The target is a bacterial uroporphyrin-III C-methyltransferase.

Target sequence: MTQIWTKRAYAEAHANDGTRILVDRVWPRGVSKHDLNIAAWEKDVAPSKDLRQWFNHDPGKWDEFRDAYFAELDKRRDAVERIAGQVREGRVTLIYGAKDERHNNAVALKDYLERRSVT

Starting binder sequence: RTLEERKATRMTPAQVAELARRARAIVGKNEGALLIIEELERRAATPAGVTWGQAYEFVDDFLENAPSFRFSAEVMSQVRTLRGEVLRAAAQQ

Co-folded model of the target and the binder:
């Protein structure tokens, strides 16, 4: 069973990460392209600016954020399918910049992709 | 025709190439900014191509990333000028 991983952009890249995909709209500050070592930058799956600003990293808004973000992803079918295609071929690690490792867009996107593969 | 209908007009390959050339001249060797330009070029090579509205959004991504890319005030000014030119060209479709 292929697993989807999430990892902060500031954590060291590792060969076991498989295909590394940046899923933020904004490039991680201070990280070179070499060190980030991504196969793709999928900005179209990042949360909208308005949703990101509203969420503002507030864990109390997590459930609402996740539901709103899933609704945005439903409208980004081409970008979601590009990532899903990579997941079918091997491990994918979704790269993100947020400090909160539990409540961020990459974790929500992982959940979204996993729900589609079960149903 | 409304502005939204005009923005949906597809750019020619030559128009995309010129936009990419100008963008590269502005952002220089910035690795992240170059990835934005490369994605624009990749989409232009697909059958769907690139619309003027999409081109506007690609230039606007430079502004969204300006702090992370550490753009100077001059680069910011040039990006805003390019964005305005894209919008004006879109409005003439």
């Amino acid at each position: 069973m292929t697993q989807i991983w999430t990892k902060r952009a500031y954590a060291e890249a590792h060969a076991n990460d498989g295909t590394r995909i940046l899923v933020d709209r904004v490039w991680p500050r201070g990280v070179s392209k070499h060190d980030l070592n991504i196969a793709a930058w999928e900005k179209d799956v990042a949360p909208s600016k308005d949703l990101r600003q509203w969420f503002n990293h507030d864990p109390g808004k997590w459930d609402e954020f996740r539901d709103a973000y899933f609704a945005e992803l439903d409208k980004r079918r081409d970008a979601v399918e590009r990532i899903a295609g990579q997941v079918r071929e091997g491990r994918v690690t979704l790269i993100y910049g947020a400090k909160d490792e539990r409540h961020n867009n990459a974790v929500a996107l992982k959940d979204y992709l996993e729900r589609r593969s079960v149903t | 025709r409304t502005l939204e209908e005009r923005k949906a007009t597809r750019m020619t390959p030559a128009q995309v190439a010129e936009l990419a050339r100008r963008a590269r001249a502005i952002v220089g060797k910035n690795e992240g900014a170059l990835l934005i330009i490369e994605e624009l070029e990749r989409r232009a090579a697909t059958p769907a191509g690139v619309t003027w509205g999409q081109a506007y959004e690609f230039v606007d991504d430079f502004l969204e990333n300006a702090p992370s890319f550490r753009f100077s005030a001059e680069v910011m000014s040039q990006v805003r000028t390019l964005r305005g030119e894209v919008l004006r060209a879109a409005a003439q479709q």

Every structure and every effect on binding described here is a computational prediction, and none has been measured.

The first mutant, I36F, is a far poorer predicted binder than the starting design. I36, on helix 3 of the binder, rests against the target's W41, and with phenylalanine there the binder can no longer be placed on the target with confidence. An aromatic ring can pair well with tryptophan, but this one is probably too bulky for the space available. The starting sequence remains the working design, the best so far and the one on which the next edit is made.

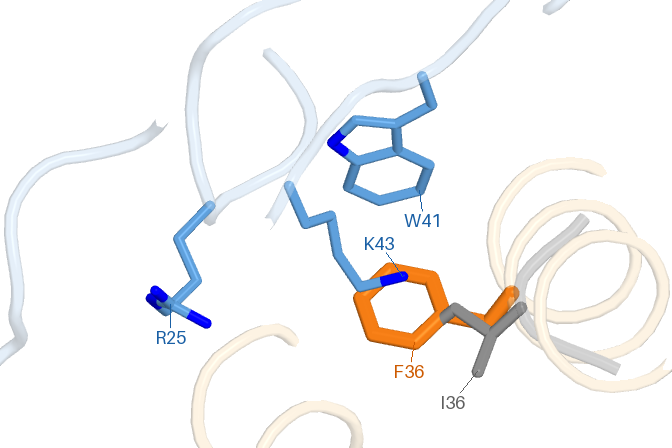
I36F with target R25, W41 and K43, showing the old side chain in gray, the new one in orange and the target's residues in blue. Throughout, dashed lines are the polar contacts of just the one model drawn; the text follows the consensus of the predictions, so the two can differ.

With F69V, the modelled interaction gets much weaker. F69, on binder helix 4, lies against the target's W27 and W41, whereas the valine mutant has no reliable bound arrangement. Valine is still hydrophobic, so what is missing is likely the reach and broad face of the ring. F69 stays.

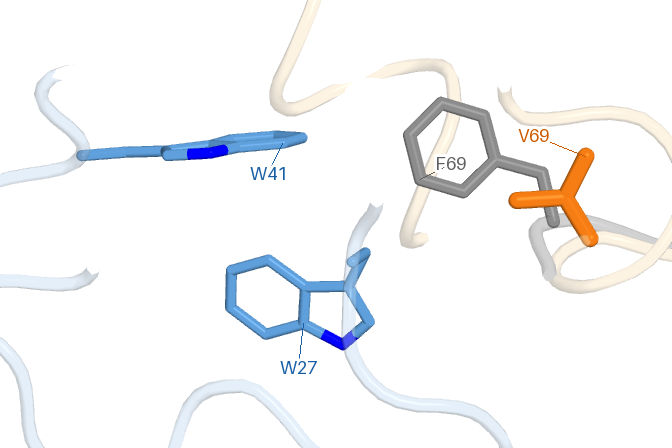
F69V beside target W27 and W41.

Q54D leaves predicted binding about where it was. This position is also on binder helix 4, but neither glutamine nor aspartate makes lasting contact with the target, which may be why the added charge matters so little. The edit is not kept.

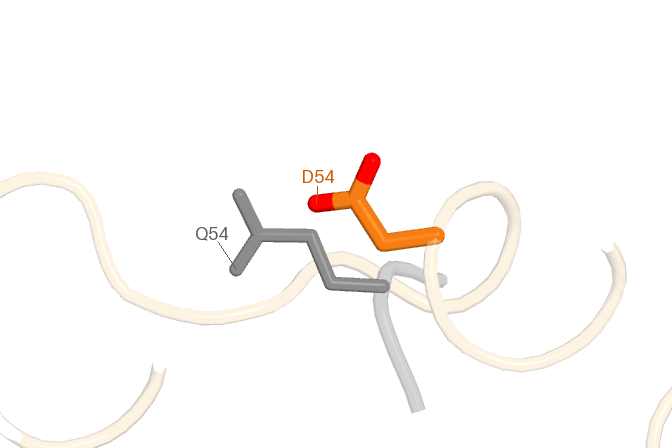
Q54D, with no target residue near enough to draw.

E39D makes the modelled interaction stronger. The glutamate on binder helix 3 has no steady partner, while the aspartate forms a salt bridge with the target's K43. The charge is the same, so the shorter side chain presumably holds its carboxylate in a better place. Elsewhere, binder E64 gains a salt bridge to target K49 and stops leaning on target R25, and binder N65 loses its packing against target W41, so the benefit need not be wholly local. D39 joins the working design.

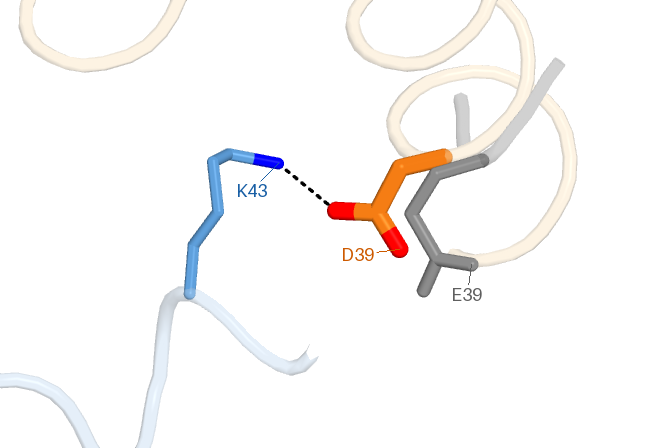
E39D and target K43.

The mutant N65S is a poorer predicted binder than this new working design. N65, on binder helix 4, hydrogen-bonds to the backbone of target R25 and W27 and sits against V26 in the same loop. Serine preserves the bond to W27 but gives up the contacts with R25 and V26. An amide can donate and accept hydrogen bonds through separate atoms, and a short hydroxyl side chain seems unable to span the same stretch of backbone. N65 is retained.

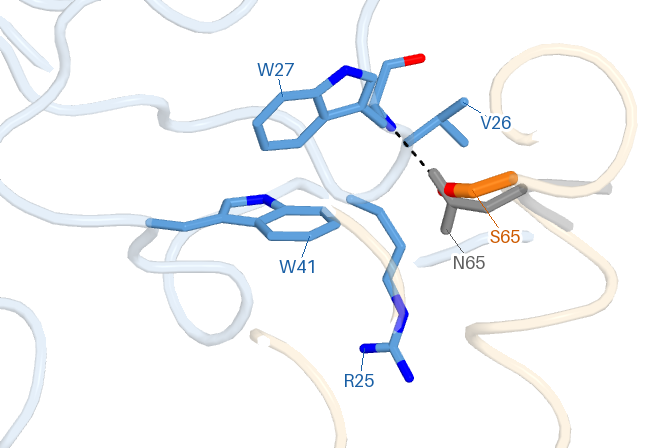
N65S among target R25, V26, W27 and W41.

The calculation strongly disfavors S68M. On binder helix 4, S68 hydrogen-bonds to the backbone of target W27 and fits against W27 and R29. Methionine still touches both residues, but the hydrogen bond is gone. Binder E64 also loses its packing and salt bridge with target K49 and settles against target R25. This suggests that the longer side chain both removes a polar anchor and disturbs the seating of the helix. The working design keeps its serine.

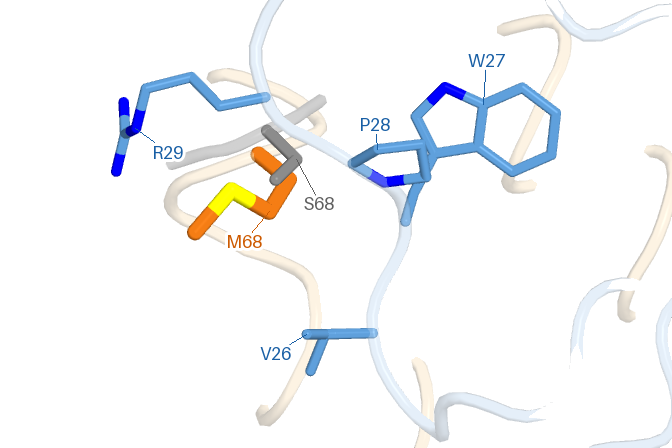
S68M next to target V26, W27, P28 and R29.

I36Y gives a much poorer predicted binder. In the working design, the binder's I36 nestles against target W41 and K43, and with tyrosine no convincing complex emerges. The result echoes that for phenylalanine and supports the idea that this spot suits a compact aliphatic side chain better than a ring. The edit is dropped.

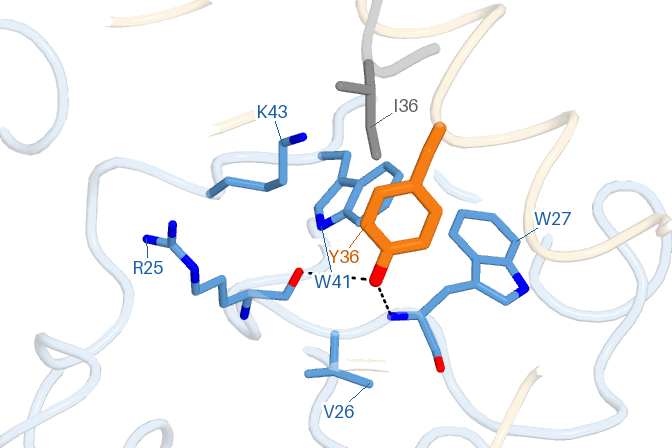
I36Y with target R25, V26, W27, W41 and K43.

With E31R, the modelled interaction weakens. E31, on binder helix 3, lies alongside the target's K33, while arginine finds no stable contact. Exchanging a negative charge for a positive one near a lysine plausibly turns attraction into repulsion. E31 stays in place.

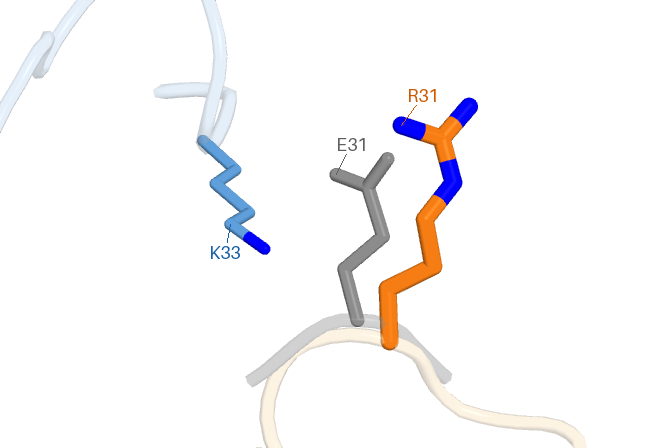
E31R and target K33.

A14E makes no appreciable difference to predicted binding. Position 14 is on binder helix 2, and neither the alanine nor the glutamate engages the target. A negative charge apparently offers little without a partner in reach, so the working design is unchanged.

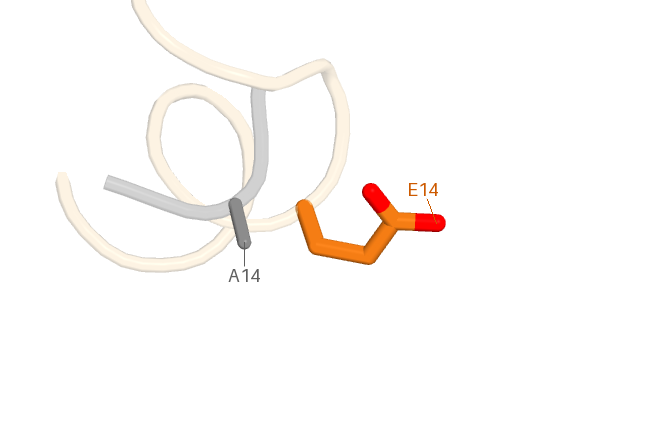
A14E, with no target residue close enough to appear.

The calculation is indifferent to V75T. This edit on binder helix 5 trades a methyl group for a hydroxyl while keeping nearly the same shape. Neither residue is in steady contact with the target, and the valine is retained.

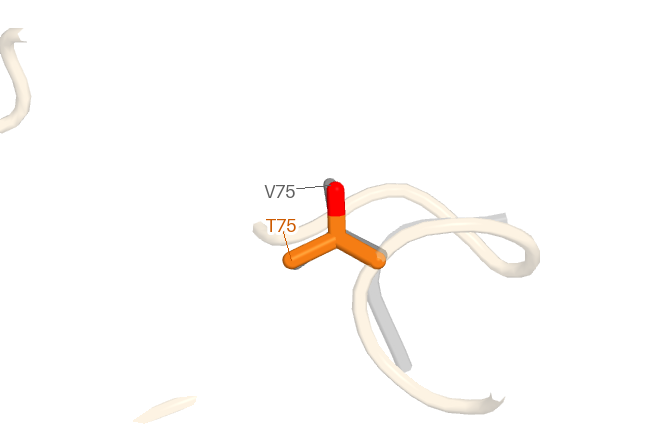
V75T, with no target residue within drawing range.

S68D makes the modelled interaction far weaker. Where the binder's serine bonds to the backbone of target W27 and touches W27 and R29, aspartate leaves the binding geometry uncertain. The nearby arginine might look like an inviting partner, but a charged carboxylate cannot donate a hydrogen bond as a hydroxyl can, and it is costly to bury. Taken with methionine, the result points to a need for a small hydrogen-bonding group. S68 is kept.

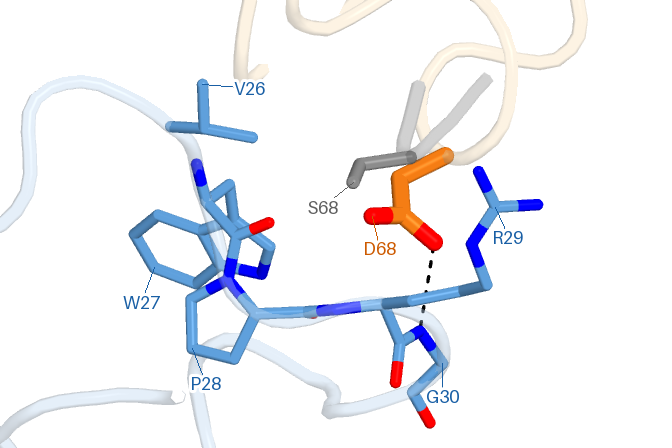
S68D beside target V26, W27, P28, R29 and G30.

R43K is favored by the calculation. On binder helix 3, arginine and lysine each form a salt bridge with the target's D44. The only other change is that binder D39 now lies close to the like-charged target D44, which would hardly be expected to help, so the contacts do not explain the gain. The edit is carried forward with E39D. Both chains now have a K43: the binder's pairs with target D44, and the target's pairs with binder D39.

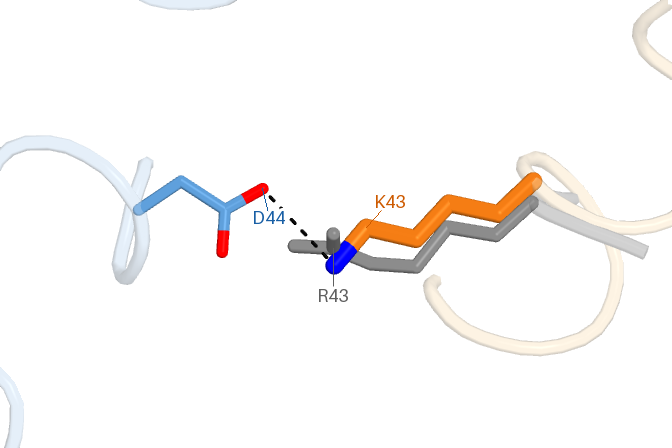
R43K and target D44.

Made on this updated working design, I36Y is again a far poorer predicted binder. The isoleucine still lies against target W41 and K43, and the tyrosine mutant again lacks a well-defined position on the target. The lysine two turns along the binder helix evidently does not make a ring more acceptable here. I36 remains.

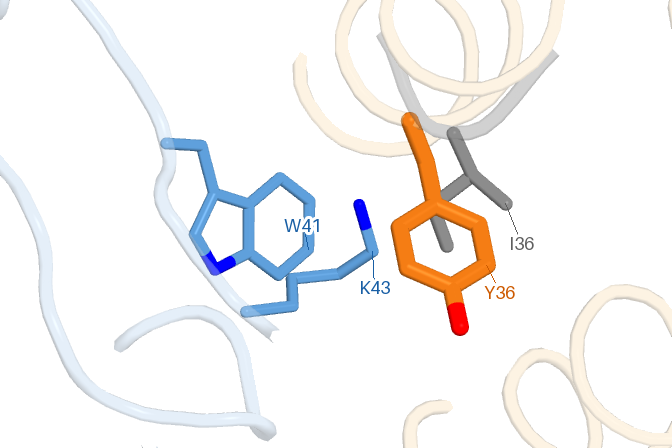
I36Y with target W41 and K43.

N65L is heavily disfavored by the calculation. The binder's asparagine bonds to the backbone of target R25 and W27 and touches V26, whereas leucine yields no trustworthy complex. Leucine is similar in size, but its side chain cannot form hydrogen bonds. Since serine keeps part of the bonding and costs less, polar contact with the target backbone looks like the main job of this position. The asparagine stays.

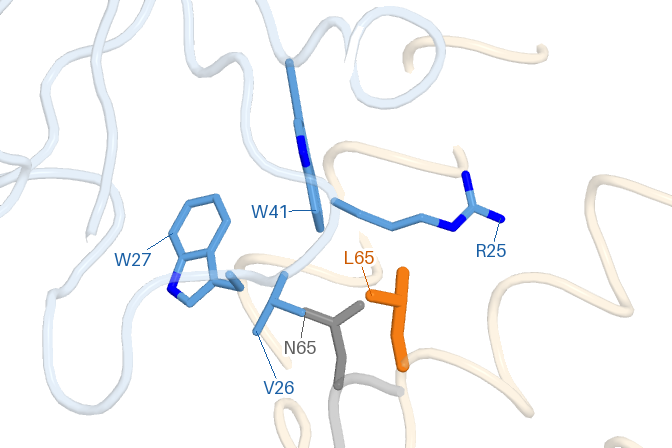
N65L among target R25, V26, W27 and W41.

With K43H in the binder, the modelled interaction becomes much weaker. The lysine's salt bridge to target D44 gives way to a hydrogen bond from histidine, which is shorter and mostly uncharged at neutral pH. Arginine and lysine both offer a full positive charge on a long side chain, and losing that is the likely cause, although it does not account for the difference between those two. The working design keeps the lysine.

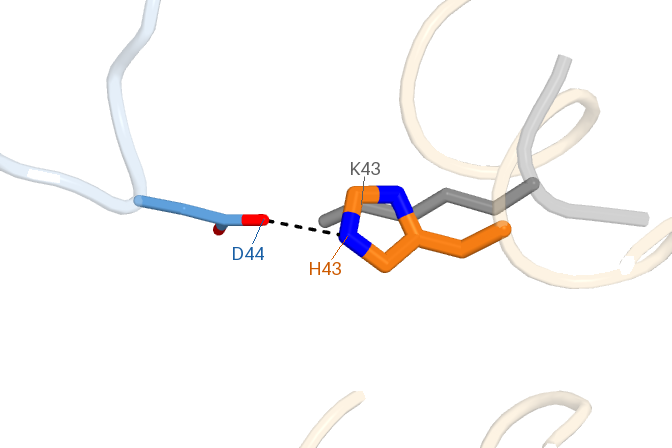
Binder edit K43H and target D44.

The mutant T2S is about as good a predicted binder as the working design. Position 2 lies in a loop at the binder's N terminus, where neither threonine nor serine holds a contact with the target. This conservative edit is not carried forward.

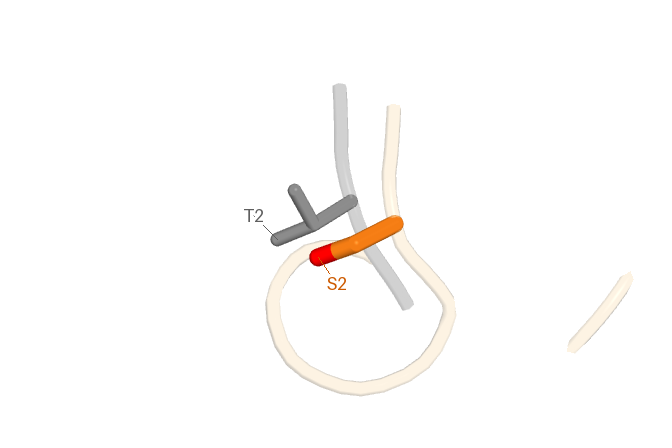
T2S, with no target residue near enough to show.

G32L gives a better predicted binder. G32, on binder helix 3, only grazes the target's W41, while leucine reaches target W27 and K33. The new side chain probably fills empty space, covering nonpolar surface on the tryptophan ring and the lysine's hydrocarbon stem. Leucine also suits a helix better than glycine does. Other contacts adjust: binder D61 gains packing against target R25, while binder S68 loses its packing against target R29 and binder F69 its packing against target W27. L32 enters the working design.

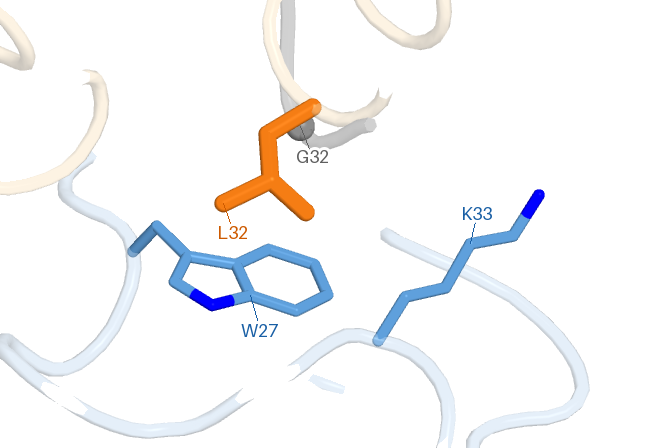
G32L with target W27 and K33.

The best design of the series is G32L+E39D+R43K. It is a far better predicted binder than the starting design, and its interface is modelled with confidence.

Final binder sequence: RTLEERKATRMTPAQVAELARRARAIVGKNELALLIIEDLERKAATPAGVTWGQAYEFVDDFLENAPSFRFSAEVMSQVRTLRGEVLRAAAQQ

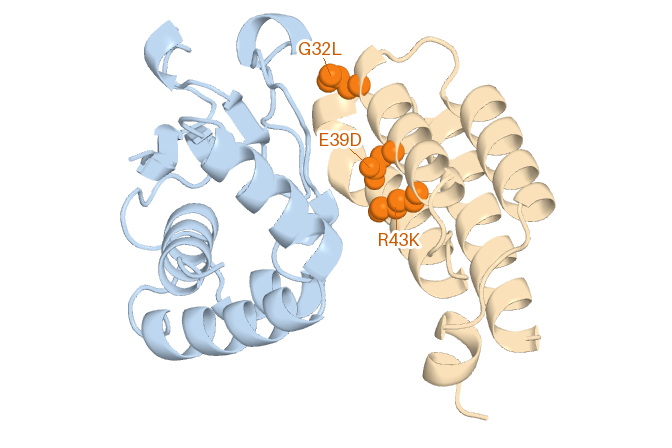
The whole final complex, with the target in pale blue, the binder in pale orange and the side chains that differ from the start as orange spheres.

Against this target, the predictions favor a binder whose helices 3 and 4 combine hydrophobic packing, backbone hydrogen bonds and matched charges. The packing centers on the target's W27 and W41, which are covered by binder L32, L35, I36 and F69. Each tested position has its own preferred size: leucine over glycine at 32, isoleucine over an aromatic ring at 36, and phenylalanine over valine at 69. Along the target loop from R25 to R29, the calculation prefers an amide at binder position 65 and a small hydroxyl at 68, both bonding to the backbone, with binder P67 resting against target R29.

Around this core, the favored design presents acidic side chains to the target's basic ones. Binder E31 lies against target K33, and the short D39 pairs with target K43. On helix 4, D60 pairs with target K49, D61 with target R25 and K43, and E64 with target K49 and R52, although the roles of these helix 4 acids, like those of binder L35 and P67, rest on modelled contacts alone. Opposite the target's D44, the predictions favor a positive residue at binder position 43, with lysine the best of those tried.

The edits at binder positions 2, 14, 54 and 75, which make no steady contact, leave predicted binding essentially unchanged. What the predictions advise against in the binder is an aromatic ring at 36, a small side chain at 69, loss of the amide at 65, a bulky or charged residue at 68, a positive charge at 31, and loss of the positive charge at 43.